User: Which surface of the YokE-like PH domain-containing protein from Methanimicrococcus does this antibody Fv cover? I have the target and the starting VH and VL.
Target: MEDILIDVRKKLSEKGFIQNDLLTWGMKREASISLNRENVFFGIKDGEFMILPFTDFNTVLYDQVKYYKKGEVEIKFLSFFGTFKITFKNGSKKKSTKYGLLAGREDIKEIILVFYD
Starting design: VH: DVQLQESGPSLVKPSQTLSLTCSVTGDGRFVEFLSWIRKFPGNRLEYMGYVDILGKKYYNPSLKSRISITRDTSKNQYYLDLNSVTTEDTATYYCANFALVYWGQGTLVTVSA VL: DIVLTQSPATLSVTPGNSVSLSCRASQSIDDDLHWYQQKSHESPRLLIKADNERVSGIPSRFSGSGSGTDFTLSINSVETEDFGMYFCQQDDDYPVTFGGGTKLEIK

The two are predicted to dock like this:
């Protein structure tokens, strides 16, 4: 199986969005009756966790990129079920979102290591 | 707007393979990952597994190597194969999206000699 | 596997009265508990996600509460269309599991 992220990984590295060429593709898991799925790239840069939305590999929403510091989010990978959980912290308020990981699953493990180092 | 529909035989003999199809019509963006769930007599529900949009599969360990979930993207169809069935596999079988929001109508499969 | 224990197994109620259905998890599952309704000859219908978030289109008489291991589905002023089976479901850990169900029936 070829690396379907190879061109996107190169482009994002060249544009300065990620380091170490680490990139994953997640799709939001939503218990909802509406069309409320979104595709995101996860990456790491300068110790910060990146979330970058996209609609397809040629339509990346660069103006919506977000970077999170340690303490702002908790991230957890449920590797056997292919699920990635992000818990956002805003004071005492918490919000969790789950994603199914589609590509770059080995990268997410390294991203987590770098983020929590 | 999306609809899921299970199809396949309603009667299967012990030791045979149970084979079902889930057909997706309407806007398939609501069904990116496809799950199979079954409900036994007595209302016990069991999550069987799912297949993602790239064809990778995740199975409940309780089904071990008996289960196979596959897809045909050109037909918008998803398949469940359950090998070596016994009467204990008698259940209503459902397909559903990953979030378990959109469900098919279900199909009863009886395993009987 | 995370075991979800629902109680009571059957709950008889006169329309207009209120009821509470219990779901207990064998370990903490944060708020990763969801509630479904299933009427005869129908598929499960998602009512409440993530413990207390009512799904769009679900009547306000349905509400969820609790956290960790003890969760409650409340139905205020039960209506005749509410009778049927209710299941809880967790997705905090693999595999996804369901409770044994509570049958809500007319008294």
């Amino acid at each position: 199986m070829e690396d379907i992220l190879i061109d996107v990984r190169k482009k994002l590295s060249e544009k300065g969005f990620i380091q170490n060429d680490l990139l994953t593709w997640g799709m939001k898991r939503e218990a909802s009756i509406s069309l409320n799925r979104e595709n995101v790239f996860f990456g790491i840069k300068d110790g910060e966790f990146m979330i970058l939305p996209f609609t397809d590999f040629n339509t990346v929403l660069y103006d919506q990129v977000k970077y999170y510091k340690k303490g702002e989010v908790e991230i957890k990978f449920l590797s056997f079920f292919g699920t990635f959980k992000i818990t956002f912290k805003n004071g005492s308020k918490k919000k969790s979102t789950k994603y199914g990981l589609l590509a770059g699953r080995e990268d997410i493990k390294e991203i987590i290591l770098v983020f929590y180092d | 707007d999306v609809q899921l529909q299970e199809s396949g035989p309603s009667l299967v003999k012990p030791s045979q393979t149970l084979s079902l199809t889930c057909s997706v019509t309407g806007d398939g963006r609501f069904v990116e990952f496809l799950s199979w769930i079954r409900k036994f007599p007595g209302n016990r529900l069991e999550y069987m597994g799912y297949v993602d949009i790239l064809g990778k599969k995740y199975y409940n360990p309780s089904l071990k190597s008996r289960i196979s979930i596959t897809r045909d993207t050109s037909k918008n169809q998803y398949y469940l194969d359950l090998n070596s069935v016994t009467t204990e596999d008698t259940a209503t079988y459902y397909c559903a999206n990953f979030a378990l929001v959109y469900w098919g109508q279900g199909t009863l499969v009886t395993v009987s000699a | 596997d995370i075991v979800l224990t629902q109680s009571p197994a059957t709950l008889s109620v006169t329309p207009g009265n209120s009821v509470s259905l219990s779901c207990r998890a064998s370990q903490s599952i944060d708020d990763d508990l969801h509630w479904y309704q299933q009427k005869s000859h129908e598929s499960p219908r998602l009512l409440i996600k993530a413990d207390n978030e009512r799904v769009s289109g679900i009547p306000s008489r349905f509400s969820g509460s609790g956290s960790g291991t003890d969760f409650t589905l409340s139905i205020n002023s039960v209506e005749t269309e509410d009778f049927g089976m209710y299941f809880c479901q967790q997705d905090d850990d693999y595999p996804v599991t369901f409770g044994g169900g509570t049958k809500l029936e007319i008294k």

Reply: It covers a basic surface with greasy patches. In the starting model, VH lies over the target's Arg29, Leu35, Arg37, Phe81, Leu102 and Arg105, while acidic VL residues face its Lys85 and Lys98. Numbering runs sequentially along each chain. All structures and outcomes here are computed from models and interface scoring; none has been measured.

User: Take VH Y58V with VL A50L and D92S. Is this variant predicted to bind the target better than the parent?

Reply: Yes, predicted binding improves, so all three substitutions enter the new parent. The contacts don't explain why. VH Tyr58 lay against target Phe81, Gly82 and Arg105, with a hydrogen bond to Arg105; Val58 only grazes Phe80. VL Leu50 lightly meets Ser96 and Lys98. VL Ser92 gives up a salt bridge with Lys85, but VL Asp31 gains one there. The gain can't be assigned to any single substitution.

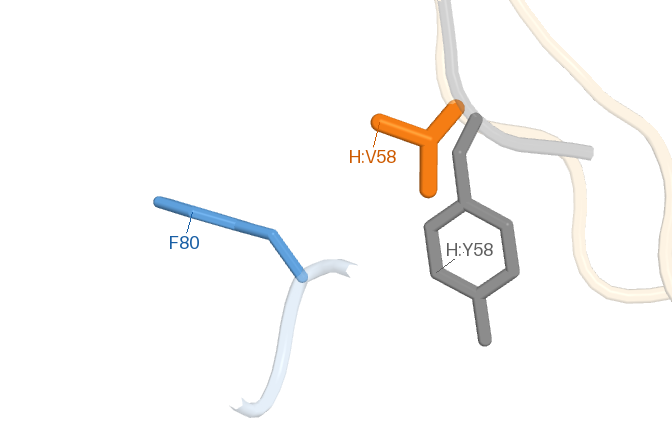
VH Y58V near target Phe80, with the old side chain in gray, the new one in orange and target residues in blue. These views use one predicted model apiece and draw its polar contacts as dashes; the discussion ignores those that don't recur across predictions.

User: Next, VH Y50V and F98L with VL D31L and D32E. Does the set help or harm binding?

Reply: It harms it, by a large predicted margin; the parent stays. In the parent, VH Tyr50 and Phe98 both rest on target Phe81, and VL Asp31 and Asp32 form salt bridges with Lys85. The variant has no reliably modelled pose, so its new contacts can't be read. One likely factor is that Leu31 has no charge to offer Lys85.

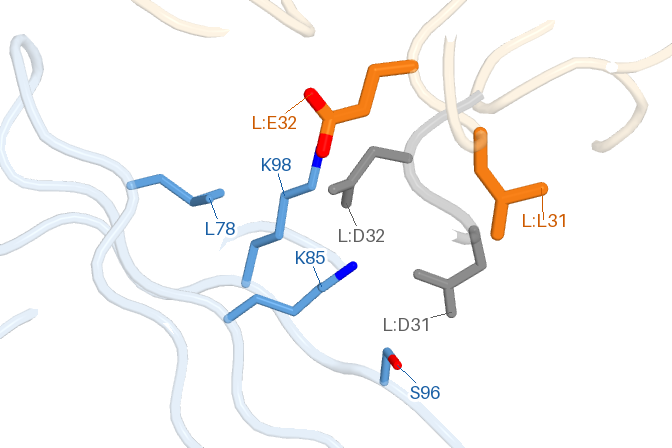
VL D31L and D32E near target Leu78, Lys85, Ser96 and Lys98.

User: If VH Y50D and VL S56G were built together, would that variant beat the parent?

Reply: Probably not; it is expected to fall far short, and the parent is kept. VH Tyr50 lies against target Phe81 and its side chain hydrogen-bonds to the backbone of Phe80. VL Ser56 merely brushes Ile33. The variant's placement is too uncertain to show what replaces these contacts. A charged Asp50 may suit the greasy Phe81 poorly.

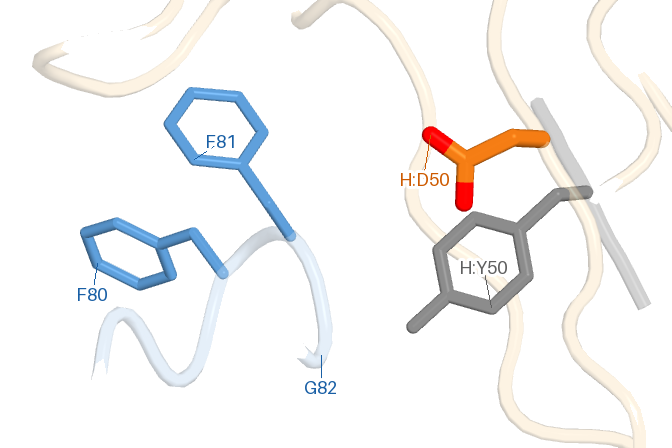
VH Y50D near target Phe80, Phe81 and Gly82.

User: How does the variant with VH F30H and VL D31K, E53D and Y94T compare with the parent in affinity?

Reply: Its predicted affinity is far lower, so nothing is carried forward. VH Phe30 has no lasting contact in the parent, and VL Glu53 has only light ones with target Lys95 and Ser96. VL Asp31 pairs with Lys85, and VL Tyr94 covers Phe80. No trustworthy pose emerges for the variant. Lys31 probably repels Lys85, though four substitutions share the result.

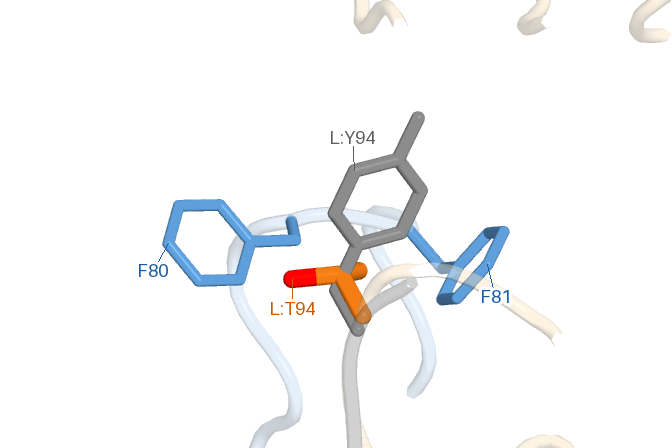
VL Y94T near target Phe80 and Phe81.

User: Could VH R29F with VL D30W and D31S weaken the interaction?

Reply: Yes, the prediction is a much weaker interaction, and the parent stands. VH Arg29 sits near target Arg37, a like charge, so it isn't an obvious asset. VL Asp30 forms salt bridges with Lys85 and Lys94, and VL Asp31 another with Lys85. The model can't settle the variant's pose, but losing two acidic groups opposite lysines is a plausible cause.

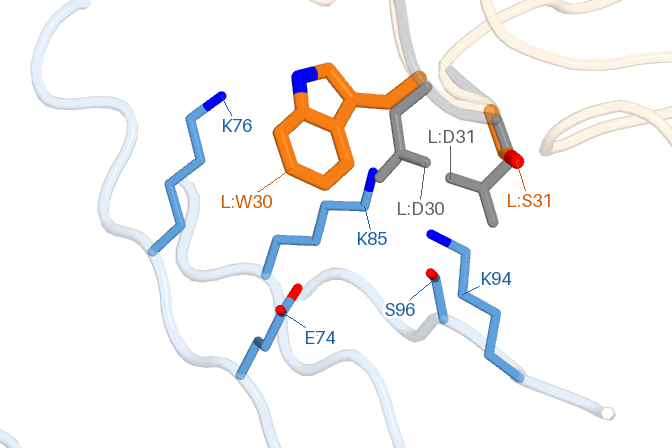
VL D30W and D31S near target Glu74, Lys76, Lys85, Lys94 and Ser96.

User: Now VH D52Y, I53R and L54Y, with VL L50A. Does this variant improve on the parent?

Reply: No, predicted binding declines sharply, and the parent is unchanged. VH Asp52 pairs with target Arg105, Ile53 skims Leu102 and Leu54 rests on Met1; VL Leu50 touches Ser96 and Lys98 lightly. None of the replacements can be placed with confidence. Arg53 adds positive charge to an already basic neighbourhood, which may contribute.

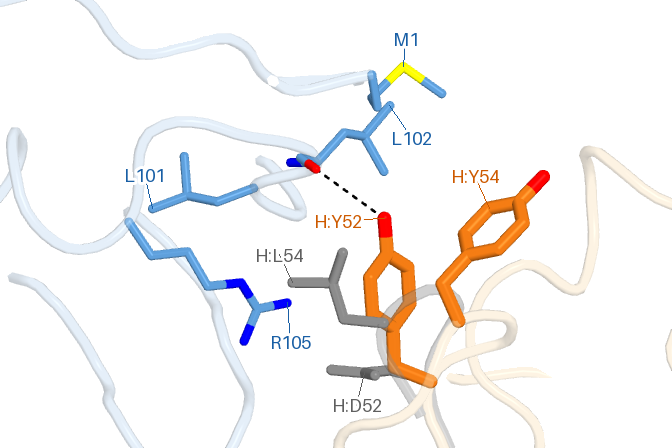
VH D52Y and L54Y near target Met1, Leu101, Leu102 and Arg105.

User: Do VH F30Y, F98W and A99M, taken together, help or harm?

Reply: Neither, really: predicted binding is about level, so the parent remains. VH Tyr30 gains contact with target Asn36 and Arg37, plus a hydrogen bond from its backbone to Arg37. Met99 settles on Arg29, and VL Leu50 on Ser96. Against that, Trp98 keeps Arg29 but loses Phe81, and VH Phe33 leaves Leu102. Gains and losses may simply offset.

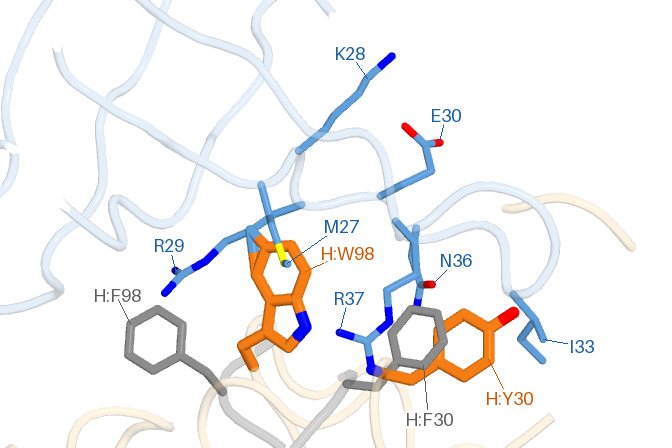
VH F30Y and F98W near target Met27, Lys28, Arg29, Glu30, Ile33, Asn36 and Arg37.

User: Would a variant with VH I53L and A99W and VL D32W beat the parent?

Reply: Probably not; it is predicted to be far worse, and the parent holds. VH Ile53 and Ala99 make only slight contacts, with target Leu102 and with Arg29 and Glu30. VL Asp32 does more, forming salt bridges with Lys85 and Lys98. The variant's pose is unresolved, but Trp32 cannot supply that negative charge, a likely part of the problem.

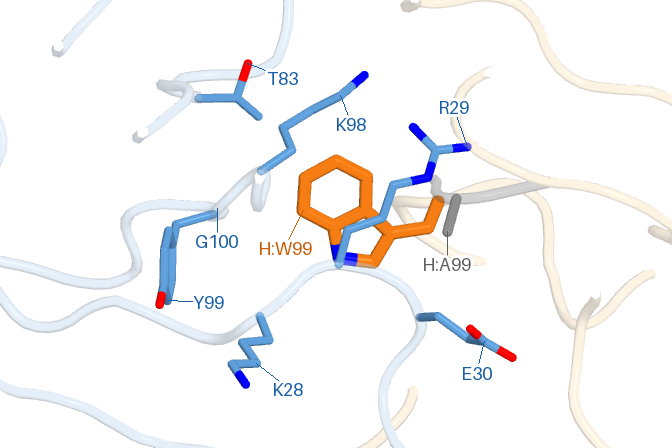
VH A99W near target Lys28, Arg29, Glu30, Thr83, Lys98, Tyr99 and Gly100.

User: And VH L54M with VL L50F, Y94S and V96F: how does its affinity compare?

Reply: It falls far short of the parent by prediction, and the parent is retained. VH Leu54 lies on target Met1, VL Leu50 grazes Ser96 and Lys98, VL Tyr94 covers Phe80 and VL Val96 covers Phe81. The model offers no dependable view of the replacements. Small, polar Ser94 probably covers Phe80 less well, but the four effects can't be separated.

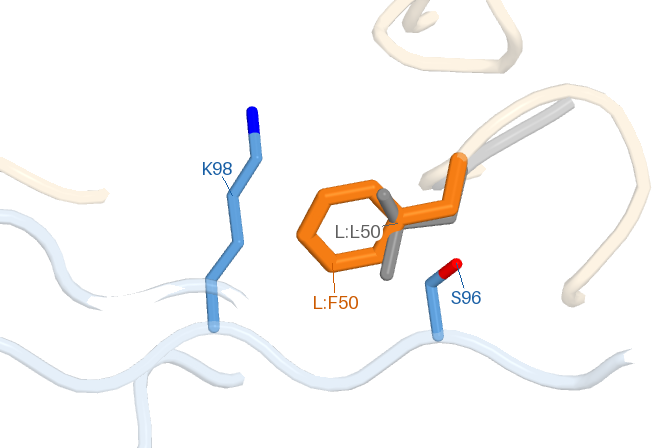
VL L50F near target Ser96 and Lys98.

User: Could VH F30T, F98E and A99F weaken the interaction?

Reply: Yes, it is predicted to weaken, so the parent stays. The binder shifts on the target. VH Thr30 only skims Arg37, and Glu98 finds no lasting partner after Phe98's contacts with Arg29 and Phe81. Phe99 does reach Arg29, Thr83 and Lys98. VH Glu32 trades its salt bridge with Arg37 for contact with Leu102, and VH Phe33 leaves Leu102. The lost charge pairing may matter most.

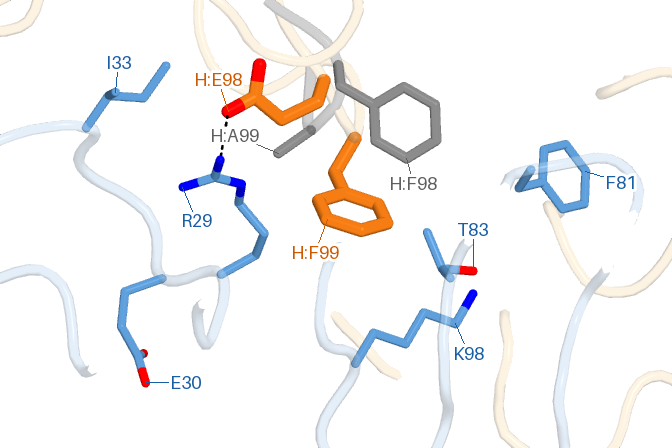
VH F98E and A99F near target Arg29, Glu30, Ile33, Phe81, Thr83 and Lys98.

User: Try VH K56R and F98E on that same parent. Is binding predicted to improve?

Reply: Yes, by a large margin, and both substitutions join the new parent. The pose shifts again, but here VH Glu98 lies on target Arg29 and forms a salt bridge with Arg37. VH Glu32 now pairs with Arg29 instead of Arg37, and Phe30 reaches Met27. The side chain at 56 swaps a hydrogen bond to the backbone of Ser79 for one to that of Leu102. Contacts from VH Phe33 to Leu102 and Asp52 to Arg105 are lost. Acidic residues facing both arginines probably help; Glu98's value seems to depend on its companions.

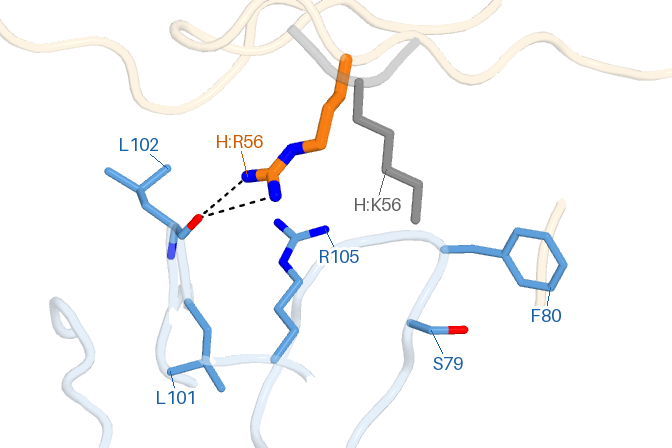
VH K56R near target Ser79, Phe80, Leu101, Leu102 and Arg105.

User: From this new parent, do VH V31F and E32Q help or harm?

Reply: They harm predicted binding, and the parent is kept. VH Phe31 gains contact with target Ile33. Gln32 still meets Met27 and hydrogen-bonds to Arg29, but the salt bridge Glu32 made there is gone. VH Glu98 also loses its salt bridge with Arg37. Neutral Gln32 is probably a weaker partner for arginine.

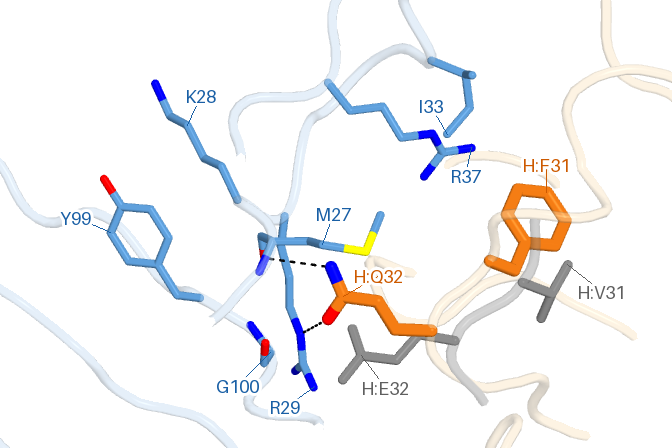
VH V31F and E32Q near target Met27, Lys28, Arg29, Ile33, Arg37, Tyr99 and Gly100.

User: Would VH G28D, L54A, A99L and Y102S together beat the parent?

Reply: Probably not; the variant is predicted to be worse, and the parent stays. VH Asp28 gains a salt bridge with target Arg37, and Leu99 lies on Arg29 and Glu30. But Ser102 loses Tyr102's contact with Ser32 and Ile33, Ala54 loses a light touch on Leu102, and VH Ile53 and Arg56 also let go of Leu102. The smaller side chains at 54 and 102 may leave too little contact.

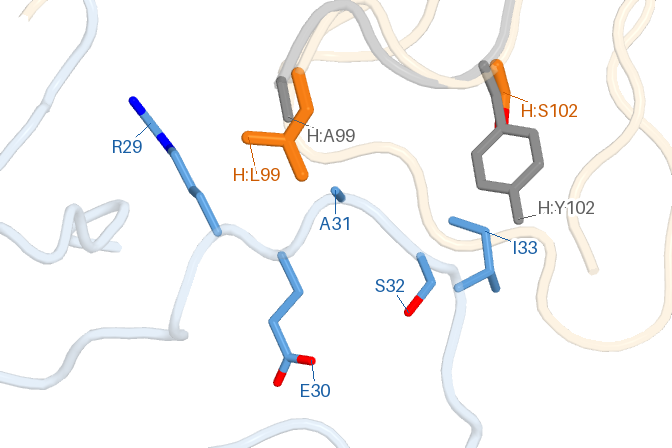
VH A99L and Y102S near target Arg29, Glu30, Ala31, Ser32 and Ile33.

User: How does VH Y50R with VL D91N, Y94S and V96P compare in affinity?

Reply: It is predicted to be far weaker than the parent, which remains. VH Tyr50 and VL Val96 rest on target Phe81, VL Tyr94 on Phe80, and VL Asp91 pairs with Lys98. The variant cannot be docked convincingly. Neutral Asn91 gives up that charge pairing, one possible cause among four substitutions.

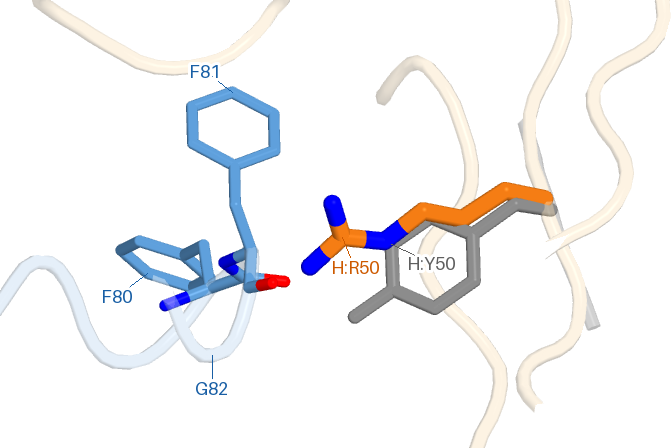
VH Y50R near target Phe80, Phe81 and Gly82.

User: Could VH Y50N with VL D93E, Y94F and V96L weaken the interaction?

Reply: Unlikely; it is predicted to strengthen it, and all four substitutions enter the new parent. VL Phe94 and Leu96 each now cover both target Phe80 and Phe81, where Tyr94 and Val96 covered one apiece. VH Asn50 keeps contact with Phe81 but drops the hydrogen bond to Phe80's backbone, while VH Val58 gains Phe81. VL Glu93 only grazes Phe80, and VL Leu50 loses Lys98. The broader greasy contact probably helps.

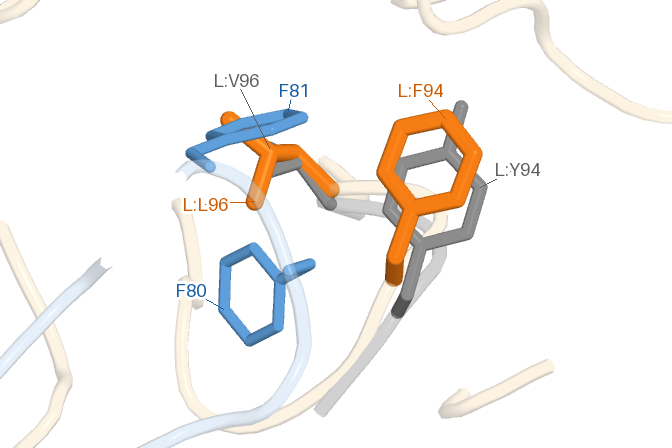
VL Y94F and V96L near target Phe80 and Phe81.

User: With that parent, does adding VH F33Y and VL D31Y and K49Y improve binding?

Reply: No, predicted binding drops sharply, and the parent is unchanged. VH Phe33 lies on target Arg29 and Phe81, VL Asp31 pairs with Lys85, and VL Lys49 just meets Glu30. The variant's arrangement is not modelled reliably. Tyr31 lacks the charge to pair with Lys85, a likely contributor.

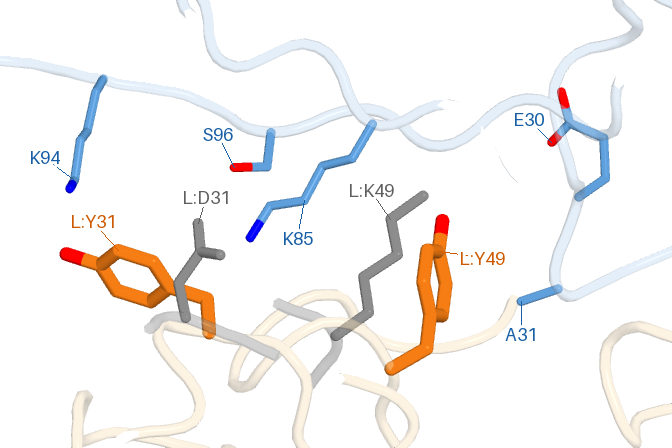
VL D31Y and K49Y near target Glu30, Ala31, Lys85, Lys94 and Ser96.

User: Finally, do VH E32F, R56Q and E98Y with VL D31Q help or harm?

Reply: They harm it, with a large predicted loss; the parent stands. The pose shifts. VH Phe32 and Tyr98 keep contact with target Met27 and Arg29 respectively, but the salt bridges to Arg29, Arg37 and Lys85 vanish, as does Arg56's hydrogen bond to Leu102's backbone. VH Asp52 regains a salt bridge with Arg105, evidently not enough. Removing three acidic residues from a basic surface probably costs most.

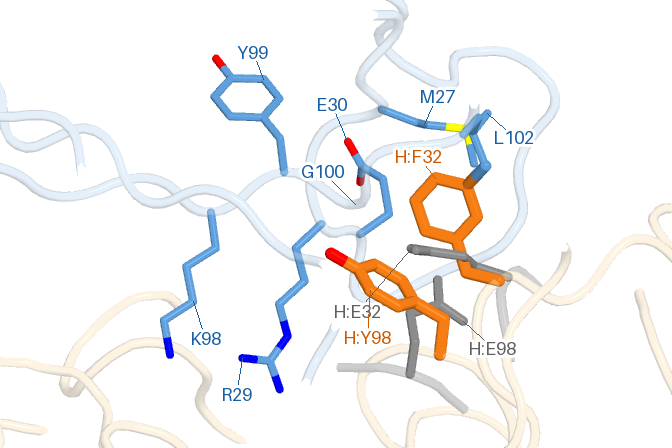
VH E32F and E98Y near target Met27, Arg29, Glu30, Lys98, Tyr99, Gly100 and Leu102.

User: So which design ends up best, and what does this target want from a binder?

Reply: The best is the parent that holds after the last variant, predicted to be far better than the start. It carries VH Y50N, K56R, Y58V and F98E, and VL A50L, D92S, D93E, Y94F and V96L.
Final design: VH: DVQLQESGPSLVKPSQTLSLTCSVTGDGRFVEFLSWIRKFPGNRLEYMGNVDILGRKVYNPSLKSRISITRDTSKNQYYLDLNSVTTEDTATYYCANEALVYWGQGTLVTVSA VL: DIVLTQSPATLSVTPGNSVSLSCRASQSIDDDLHWYQQKSHESPRLLIKLDNERVSGIPSRFSGSGSGTDFTLSINSVETEDFGMYFCQQDSEFPLTFGGGTKLEIK

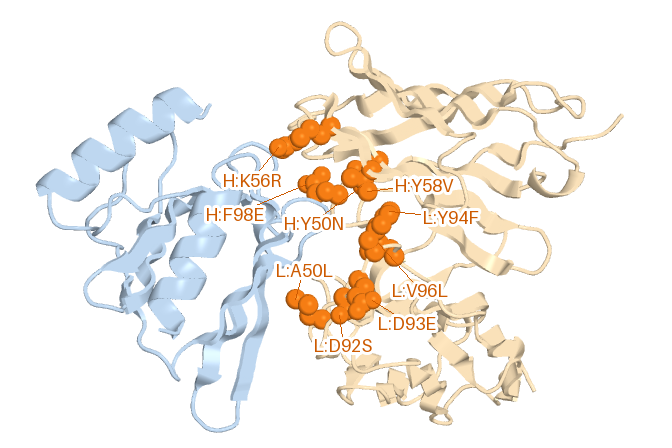
The whole final complex, with the target in pale blue, the binder in pale orange and side chains that differ from the start as orange spheres.

The predictions favor acidic side chains opposite the target's basic ones. VL Asp30, Asp31 and Asp32 face Lys85, Lys94 and Lys98, and VL Asp91 faces Lys98; every variant that neutralizes or reverses one of these is predicted to be far worse, though always alongside other substitutions. Not every acid is needed, since D92S sits in an improved variant. VH Glu32 and Glu98 suit Arg29 and Arg37, but Glu98 pays off only in some combinations.

Phe80 and Phe81 favor greasy cover, best supplied so far by VL Phe94 and Leu96; Ser or Thr at 94 appears only in failing sets. VH 50 accepts Asn, while Val, Asp and Arg all appear in poor variants. Near Leu102, VH Ile53 and Arg56 are worth keeping. The main things to avoid are added positive charge facing the lysines and the loss of acidic partners, with the caution that few substitutions were tested alone.